Interviewer: An aspartate sits on a strand of our target, the tail terminator, within reach of both helices of a 76-residue minibinder.

The target sequence is: MASIREQILQSLTTTLAATSGVRAVYRSRAEAFGRSEAPVLVIQPGPGRAVRHSTCKLHHTLDVEVIVHTRGATPDSLADPIIVSAHALIMADTTIGGLAVDIVPTNSDPQIDPGDLSSMWWVHTYEVQYRTRDADLTQA

The starting binder is: SLEEELRRLEAERARLRARSAELNEIIREARKQLEAARSQGPEEYEAAKAYLQGVQAEWKGVNAQQMEVSRQIMDL

Predicted complex (target, then binder):
Amino acid sequence: MASIREQILQSLTTTLAATSGVRAVYRSRAEAFGRSEAPVLVIQPGPGRAVRHSTCKLHHTLDVEVIVHTRGATPDSLADPIIVSAHALIMADTTIGGLAVDIVPTNSDPQIDPGDLSSMWWVHTYEVQYRTRDADLTQA
Amino acid sequence: SLEEELRRLEAERARLRARSAELNEIIREARKQLEAARSQGPEEYEAAKAYLQGVQAEWKGVNAQQMEVSRQIMDL
């Protein structure tokens, strides 16, 4: 059985498959994209932290990165409708099907590729709160 | 009372969510203005950048408050 963390990531990836305006949606990608692959959306985990909530529960926070990769004369303008679509999908259910306490956006960081100024990676970070049993990451 | 505290927290979360949505739209407009300022000169660009950074800081603060309120609601 997958951890609550993994279930949240899988649910967000499924939700974000409906994002308008992208050629593909990836759950993490280690390899560089070719020029013809843009625009794409990448979902990947960032840092997580846990604190003890009670003698038997942990309260977790997890950063989730939603990254819009675009290429063109104005790659930031090209990314705008894509992130609008993705954000609406995420915020339609802030409990992520009951897996999470809440999810909020926490950061937005546009990064132009220093080797190709027509290429942009726009990192939108969301923070997810969820709870697990202290000894069982698969149970809330 | 716990009931009074829950109502207060839920109202605060609703207020924070509404403000966050408002700030998100302001940030989107501020980013458009920053890009337009790029062709106007470095002083115009830096002023637009500073404005955007200020709105982003408020937005991040509102979202952090919402997360804390959501945690407090769950703790009740």
């Amino acid at each position: 059985m997958a951890s609550i963390r993994e279930q949240i990531l899988q649910s967000l990836t499924t939700t974000l498959a409906a994002t308008s305006g992208v050629r593909a949606v990836y759950r993490s990608r280690a390899e560089a994209f070719g020029r013809s692959e843009a625009p794409v959306l990448v979902i990947q985990p960032g840092p997580g932290r846990a604190v003890r909530h009670s003698t038997c529960k942990l309260h977790h926070t997890l950063d989730v990165e939603v990254i819009v990769h675009t290429r063109g004369a104005t790659p930031d303008s090209l990314a705008d409708p894509i992130i609008v679509s993705a954000h609406a999908l995420i915020m339609a259910d802030t409990t992520i099907g009951g897996l999470a306490v809440d999810i909020v956006p926490t950061n937005s960081d546009p990064q132009i590729d220093p080797g190709d100024l027509s290429s942009m990676w726009w990192v939108h970070t969301y923070e997810v709160q969820y709870r697990t049993r202290d000894a069982d990451l698969t149970q809330a | 009372s716990l009931e009074e505290e829950l109502r207060r927290l839920e109202a605060e979360r609703a207020r924070l969510r509404a403000r966050s949505a408002e700030l998100n739209e302001i940030i989107r407009e501020a980013r458009k203005q920053l890009e337009a300022a790029r062709s106007q000169g470095p002083e115009e660009y830096e002023a637009a950048k500073a404005y955007l950074q200020g709105v982003q800081a408020e937005w991040k603060g509102v979202n952090a408050q919402q997360m804390e309120v959501s945690r407090q609601i769950m703790d009740l």

What surrounds that aspartate?

Designer: It is Asp102, in a stretch of target running from Val101 to Ser108, along which the binder's second helix lies. All structures and binding changes here are computed predictions, not observations. Each step modifies the best design so far, the parent sequence.

Interviewer: The first step is Met74Phe, in the second helix. The methionine rests against the target's Val101 and Arg131.

Designer: That is a large predicted gain, and it enters the parent sequence. Phenylalanine keeps both neighbours, and its broad, rigid ring probably covers them better.

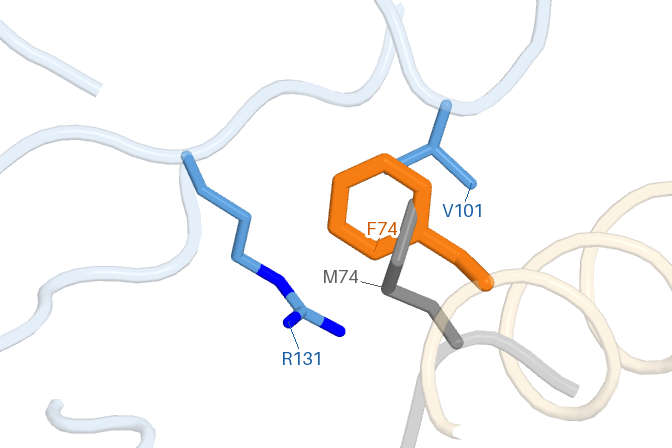
Met74Phe beside Val101 and Arg131, with the old side chain gray, the new one orange and target residues blue. The close-ups each come from a single predicted structure, whose polar contacts are dashed; the text follows the consensus of the predictions, so the two can differ.

Interviewer: What about Asn24Glu, Gln66Lys, Met67Arg and Phe74Met together? On the target, first-helix Asn24 grazes His87, Gln66 hydrogen-bonds to Asp102, Met67 lies over Asp102, Ile103, Val104 and Gln129, and Phe74 covers Val101 and Arg131.

Designer: The set is predicted to be very damaging, with no reliable binding arrangement. Giving up the phenylalanine plausibly contributes, but the new charges may too.

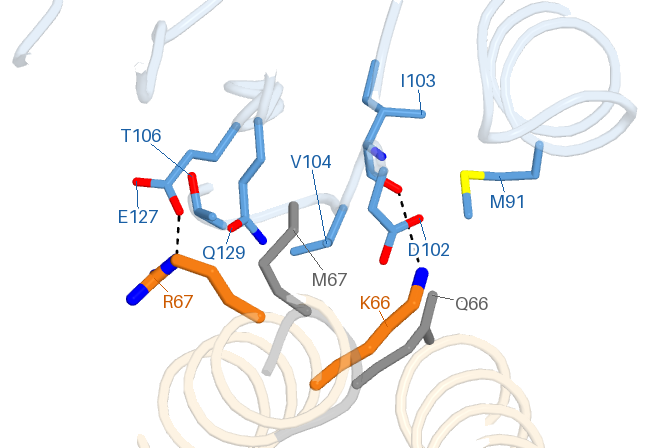
Met67Arg and Gln66Lys near target Asp102, Val104 and Gln129.

Interviewer: Next come Asn24Lys, Arg31Tyr, Glu35Asp and Asn63Tyr. Asn24 brushes the target's His87, Arg31 meets Ser108 and Trp122, Glu35 sits near the like-charged Asp76, and Asn63 touches Val104 and hydrogen-bonds to Pro105's backbone.

Designer: The predicted loss is large, and the binder's placement becomes uncertain. Tyrosine may be too bulky to replace Asn63, though no substitution is isolated.

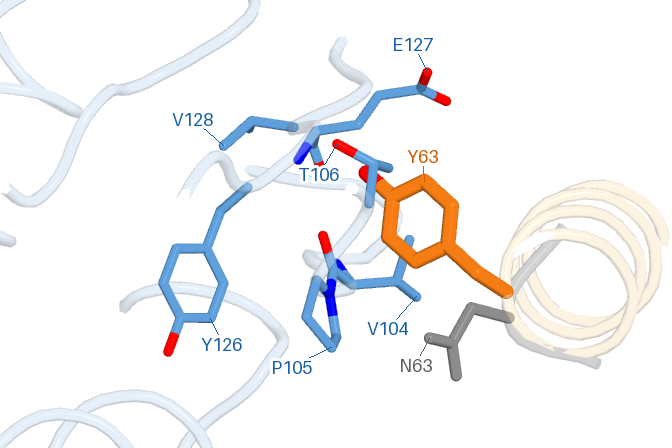
Asn63Tyr overlaid on the earlier pose, near target Val104 and Pro105.

Interviewer: And Asp75His? That aspartate forms a salt bridge with the target's Arg131.

Designer: It is predicted to be very harmful. No clear pose emerges, perhaps because a mostly neutral histidine cannot maintain the charge pairing.

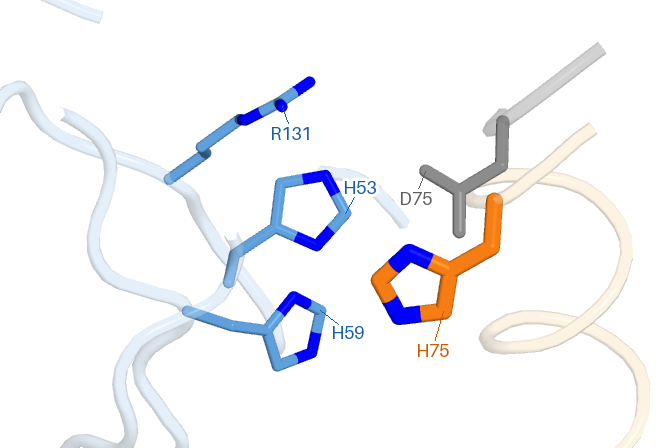
Asp75His with target His53, His59 and Arg131.

Interviewer: Lys60Ser replaces a lysine lying along the target's Thr106 and hydrogen-bonding to Asn107.

Designer: That brings a large predicted loss, with no dependable contacts to inspect. Serine is probably too short to reach Asn107.

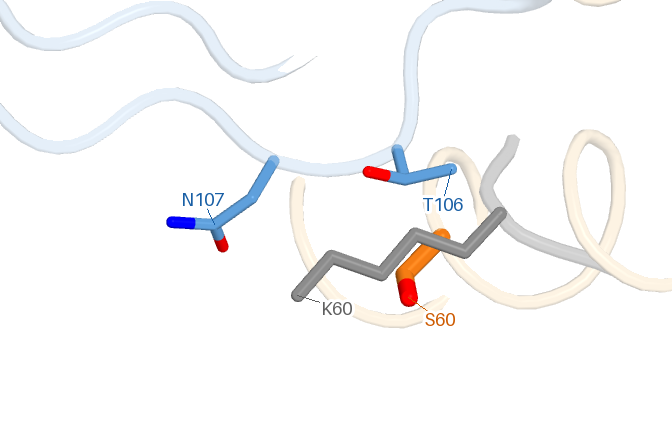
Lys60Ser beside target Thr106 and Asn107.

Interviewer: How does Arg71Leu fare? The arginine leans on the target's His59, close to Arg131.

Designer: It is predicted to be helpful and joins the parent sequence. Leucine settles against the target's Val101, likely trading repulsion between positive charges for a nonpolar contact.

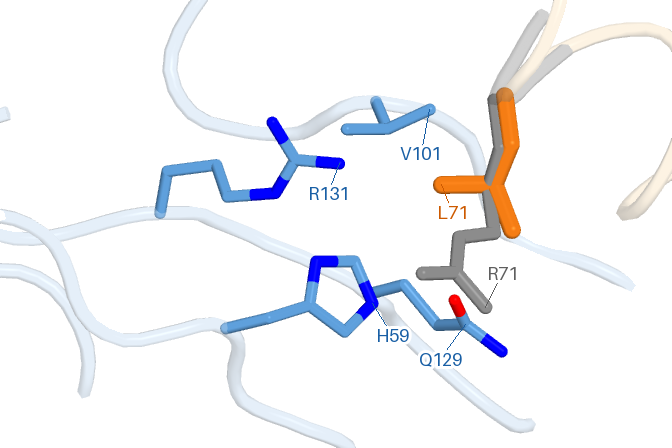
Arg71Leu among target His59, Val101 and Arg131.

Interviewer: Gln66Arg changes the glutamine that hydrogen-bonds to the target's Asp102.

Designer: It is predicted to be harmless but no better, so the parent sequence stays. Arginine makes a salt bridge with Asp102 and a hydrogen bond to Ile103's backbone. Meanwhile the binder's Arg17 lets go of Asp102 and Thr94, so the changes may cancel.

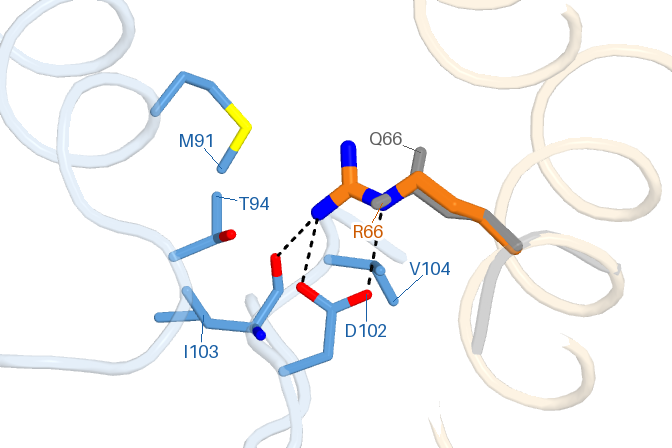
Gln66Arg near target Thr94, Asp102 and Ile103.

Interviewer: And Asn24Asp, where the asparagine only skims the target's His87?

Designer: It is predicted to be tolerated, with no real change, and is not kept. Aspartate makes equally little contact, which may explain the indifference.

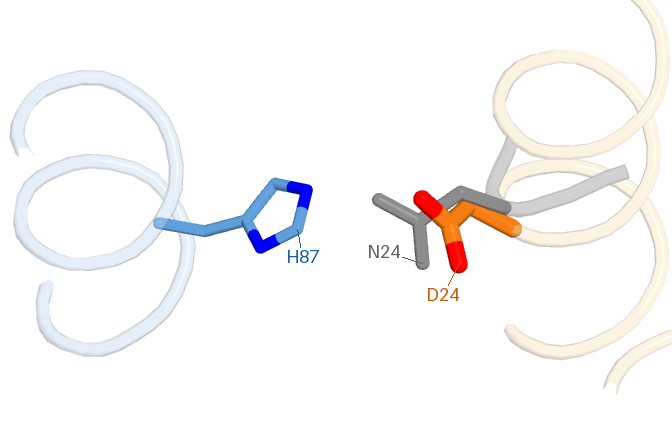
Asn24Asp beside target His87.

Interviewer: Now Asn24Asp and Gln66Arg return with Arg17Phe and Ser39Gly. In the first helix, Arg17 bonds to the target's Thr94 and Asp102, while Ser39 has no lasting partner.

Designer: The combination is predicted to be advantageous, and all four enter the parent sequence. Phe17 rests on the target's Met91, Arg66 engages Asp102 and Ile103, and Asp24 and Gly39 remain peripheral. Possibly phenylalanine adds nonpolar contact while leaving Asp102 to Arg66, but no single substitution can take the credit.

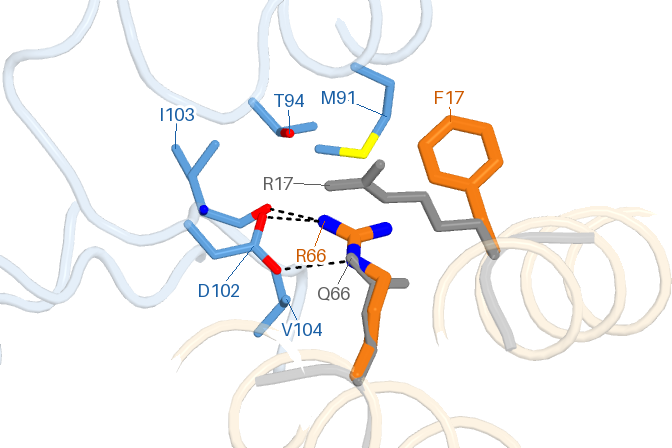
Gln66Arg and Arg17Phe with target Met91, Asp102 and Ile103.

Interviewer: What happens with Asp75Tyr, at the salt bridge to the target's Arg131?

Designer: A large predicted loss follows, without a trustworthy pose. Like histidine, tyrosine lacks the negative charge this position seems to need.

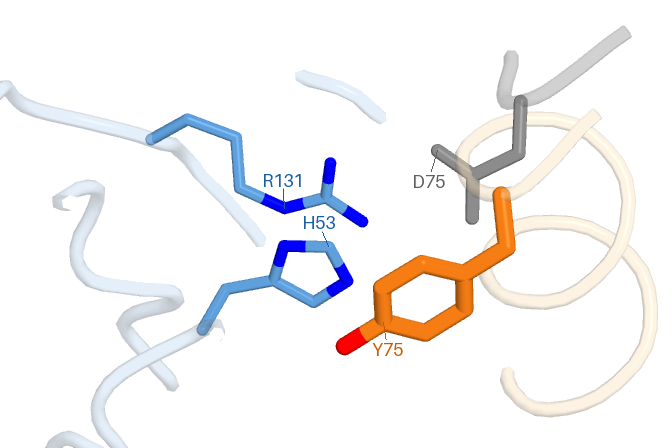
Asp75Tyr beside target His53 and Arg131.

Interviewer: Take Lys60Thr, Asn63Ile, Arg66Ala and Leu71Asn. Their main target partners are Asn107, Pro105, Asp102 and Val101, respectively.

Designer: Together they are predicted to be highly damaging, and the binder has no settled position. Stripping out hydrogen-bonding groups while making a nonpolar contact polar could explain it, though the shares are unknown.

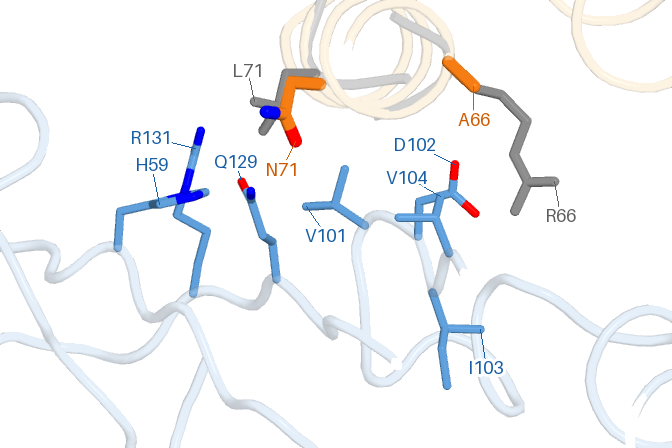
Leu71Asn and Arg66Ala overlaid on the earlier pose, near target Val101 and Asp102.

Interviewer: Another step combines Trp59His, Arg66Glu, Met67Tyr and Ser70Trp. Trp59 covers the target's Pro105, Thr106 and Asn107, and the others all touch Asp102.

Designer: This is predicted to be very harmful, leaving the interface unresolved. Glutamate might repel Asp102 and the larger rings might crowd it, but their effects cannot be separated.

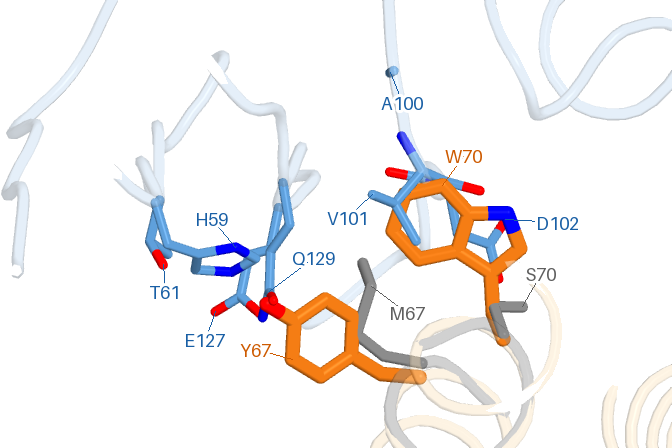
Met67Tyr and Ser70Trp overlaid on the earlier pose, near target Val101, Asp102 and Gln129.

Interviewer: What of Asp24Asn, Arg28Gln, Asn63Asp and Met67Tyr? On the target, Asp24 grazes His87, Arg28 touches Val84, Asn63 bonds to Pro105's backbone, and Met67 spans Asp102, Val104 and Gln129.

Designer: The predicted loss is large. The binder shifts, and although Tyr67 hydrogen-bonds to Gln129, the other new residues hold no steady contact. Aspartate's inability to donate asparagine's hydrogen bond is one possible cause.

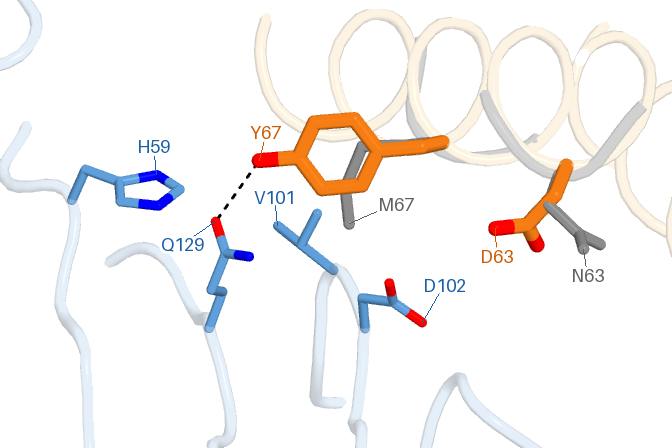
Met67Tyr and Asn63Asp near target Val101, Asp102 and Gln129, with the old binder overlaid on the new pose.

Interviewer: Then come Asp24Ser, Arg66Ser, Leu71Lys and Phe74Ile. Asp24 borders the target's His87, Arg66 pairs with Asp102, and Leu71 and Phe74 share Val101.

Designer: They are predicted to be strongly damaging, with no convincing pose. Among several possibilities, lysine may restore the repulsion with the target's Arg131 suspected for Arg71.

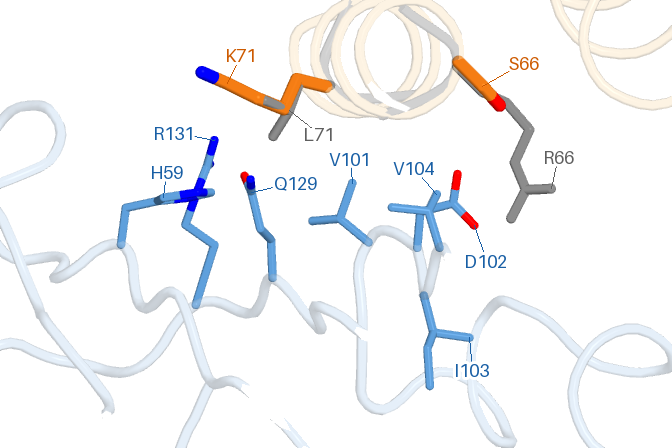
Arg66Ser and Leu71Lys overlaid on the earlier pose, near target Val101, Asp102 and Arg131.

Interviewer: And Met67Phe alone? The methionine lies across the target's Asp102, Val104 and Gln129.

Designer: It gives a large predicted loss. The ring keeps those partners and adds Glu127 and Val128, while the binder's Leu71 moves from Val101 to His59. That move may matter, but the contacts do not clearly explain the result.

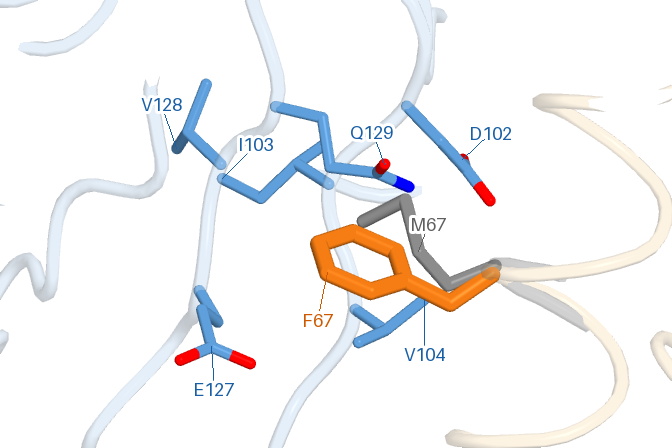
Met67Phe among target Asp102, Val104, Glu127 and Gln129.

Interviewer: Arg66Tyr replaces the arginine bonded to the target's Asp102 and Ile103.

Designer: It is predicted to be very harmful, and no firm arrangement appears. Charge alone seems an insufficient reason, since neutral glutamine does about as well as arginine earlier. The rigid ring may fit poorly where flexible polar chains reach Asp102.

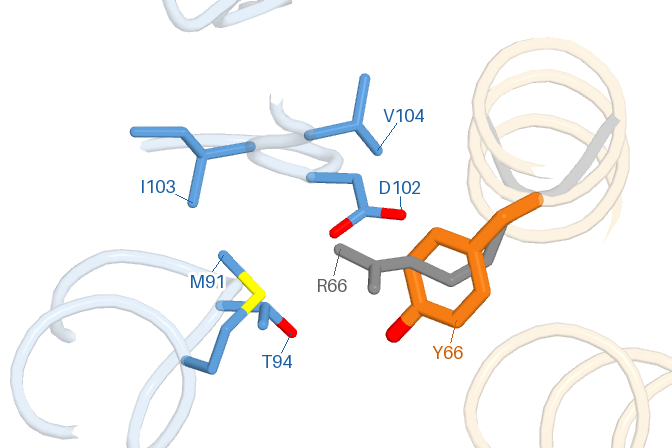
Arg66Tyr overlaid on the earlier pose, near target Asp102 and Ile103.

Interviewer: What about Ser70Lys? The serine sits against the target's Asp102 and hydrogen-bonds to it.

Designer: The predicted loss is large, and the pose is uncertain. Despite its complementary charge, lysine is probably too long for such close quarters.

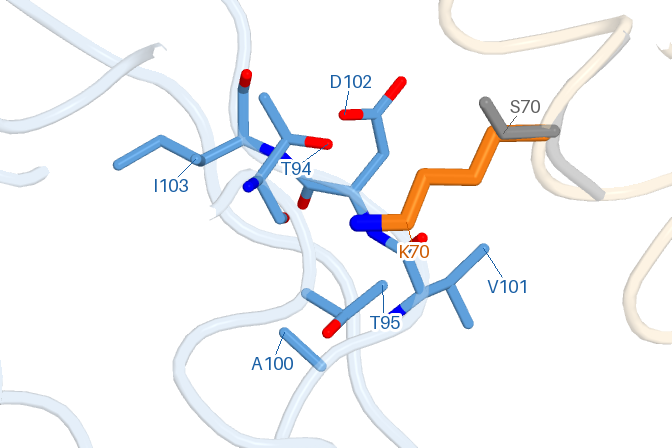
Ser70Lys overlaid on the earlier pose, near target Val101 and Asp102.

Interviewer: Which design comes out best?

Designer: The one carrying Arg17Phe, Asn24Asp, Ser39Gly, Gln66Arg, Arg71Leu and Met74Phe. It is a large predicted gain over the start, with a confidently modelled interface.

Its sequence is: SLEEELRRLEAERARLFARSAELDEIIREARKQLEAARGQGPEEYEAAKAYLQGVQAEWKGVNAQRMEVSLQIFDL

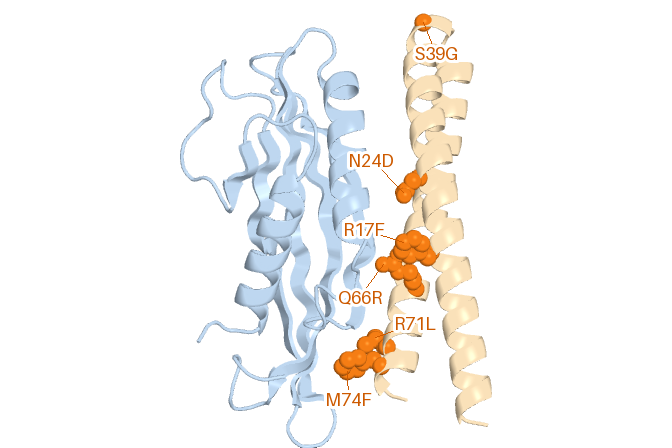
The final complex, with the target pale blue, the binder pale orange and side chains that differ from the start as orange spheres.

Interviewer: So what does this target want from a binder?

Designer: The predictions favor nonpolar cover for the target's Val101, from Leu71 and Phe74, beside an acidic Asp75 facing Arg131. Around the target's Asp102, they favor a flexible hydrogen-bond donor at binder position 66, methionine at 67 and a small polar serine at 70. Further along, Lys60 reaches the target's Asn107. The best design also sets Trp59 and Asn63 against Pro105, and Phe17 against Met91, though none of those binder positions is varied alone.

The predictions argue against losing the acid at binder position 75, shortening 60, placing positive charge at 71, lengthening 70, or putting aromatic rings at 66 or 67.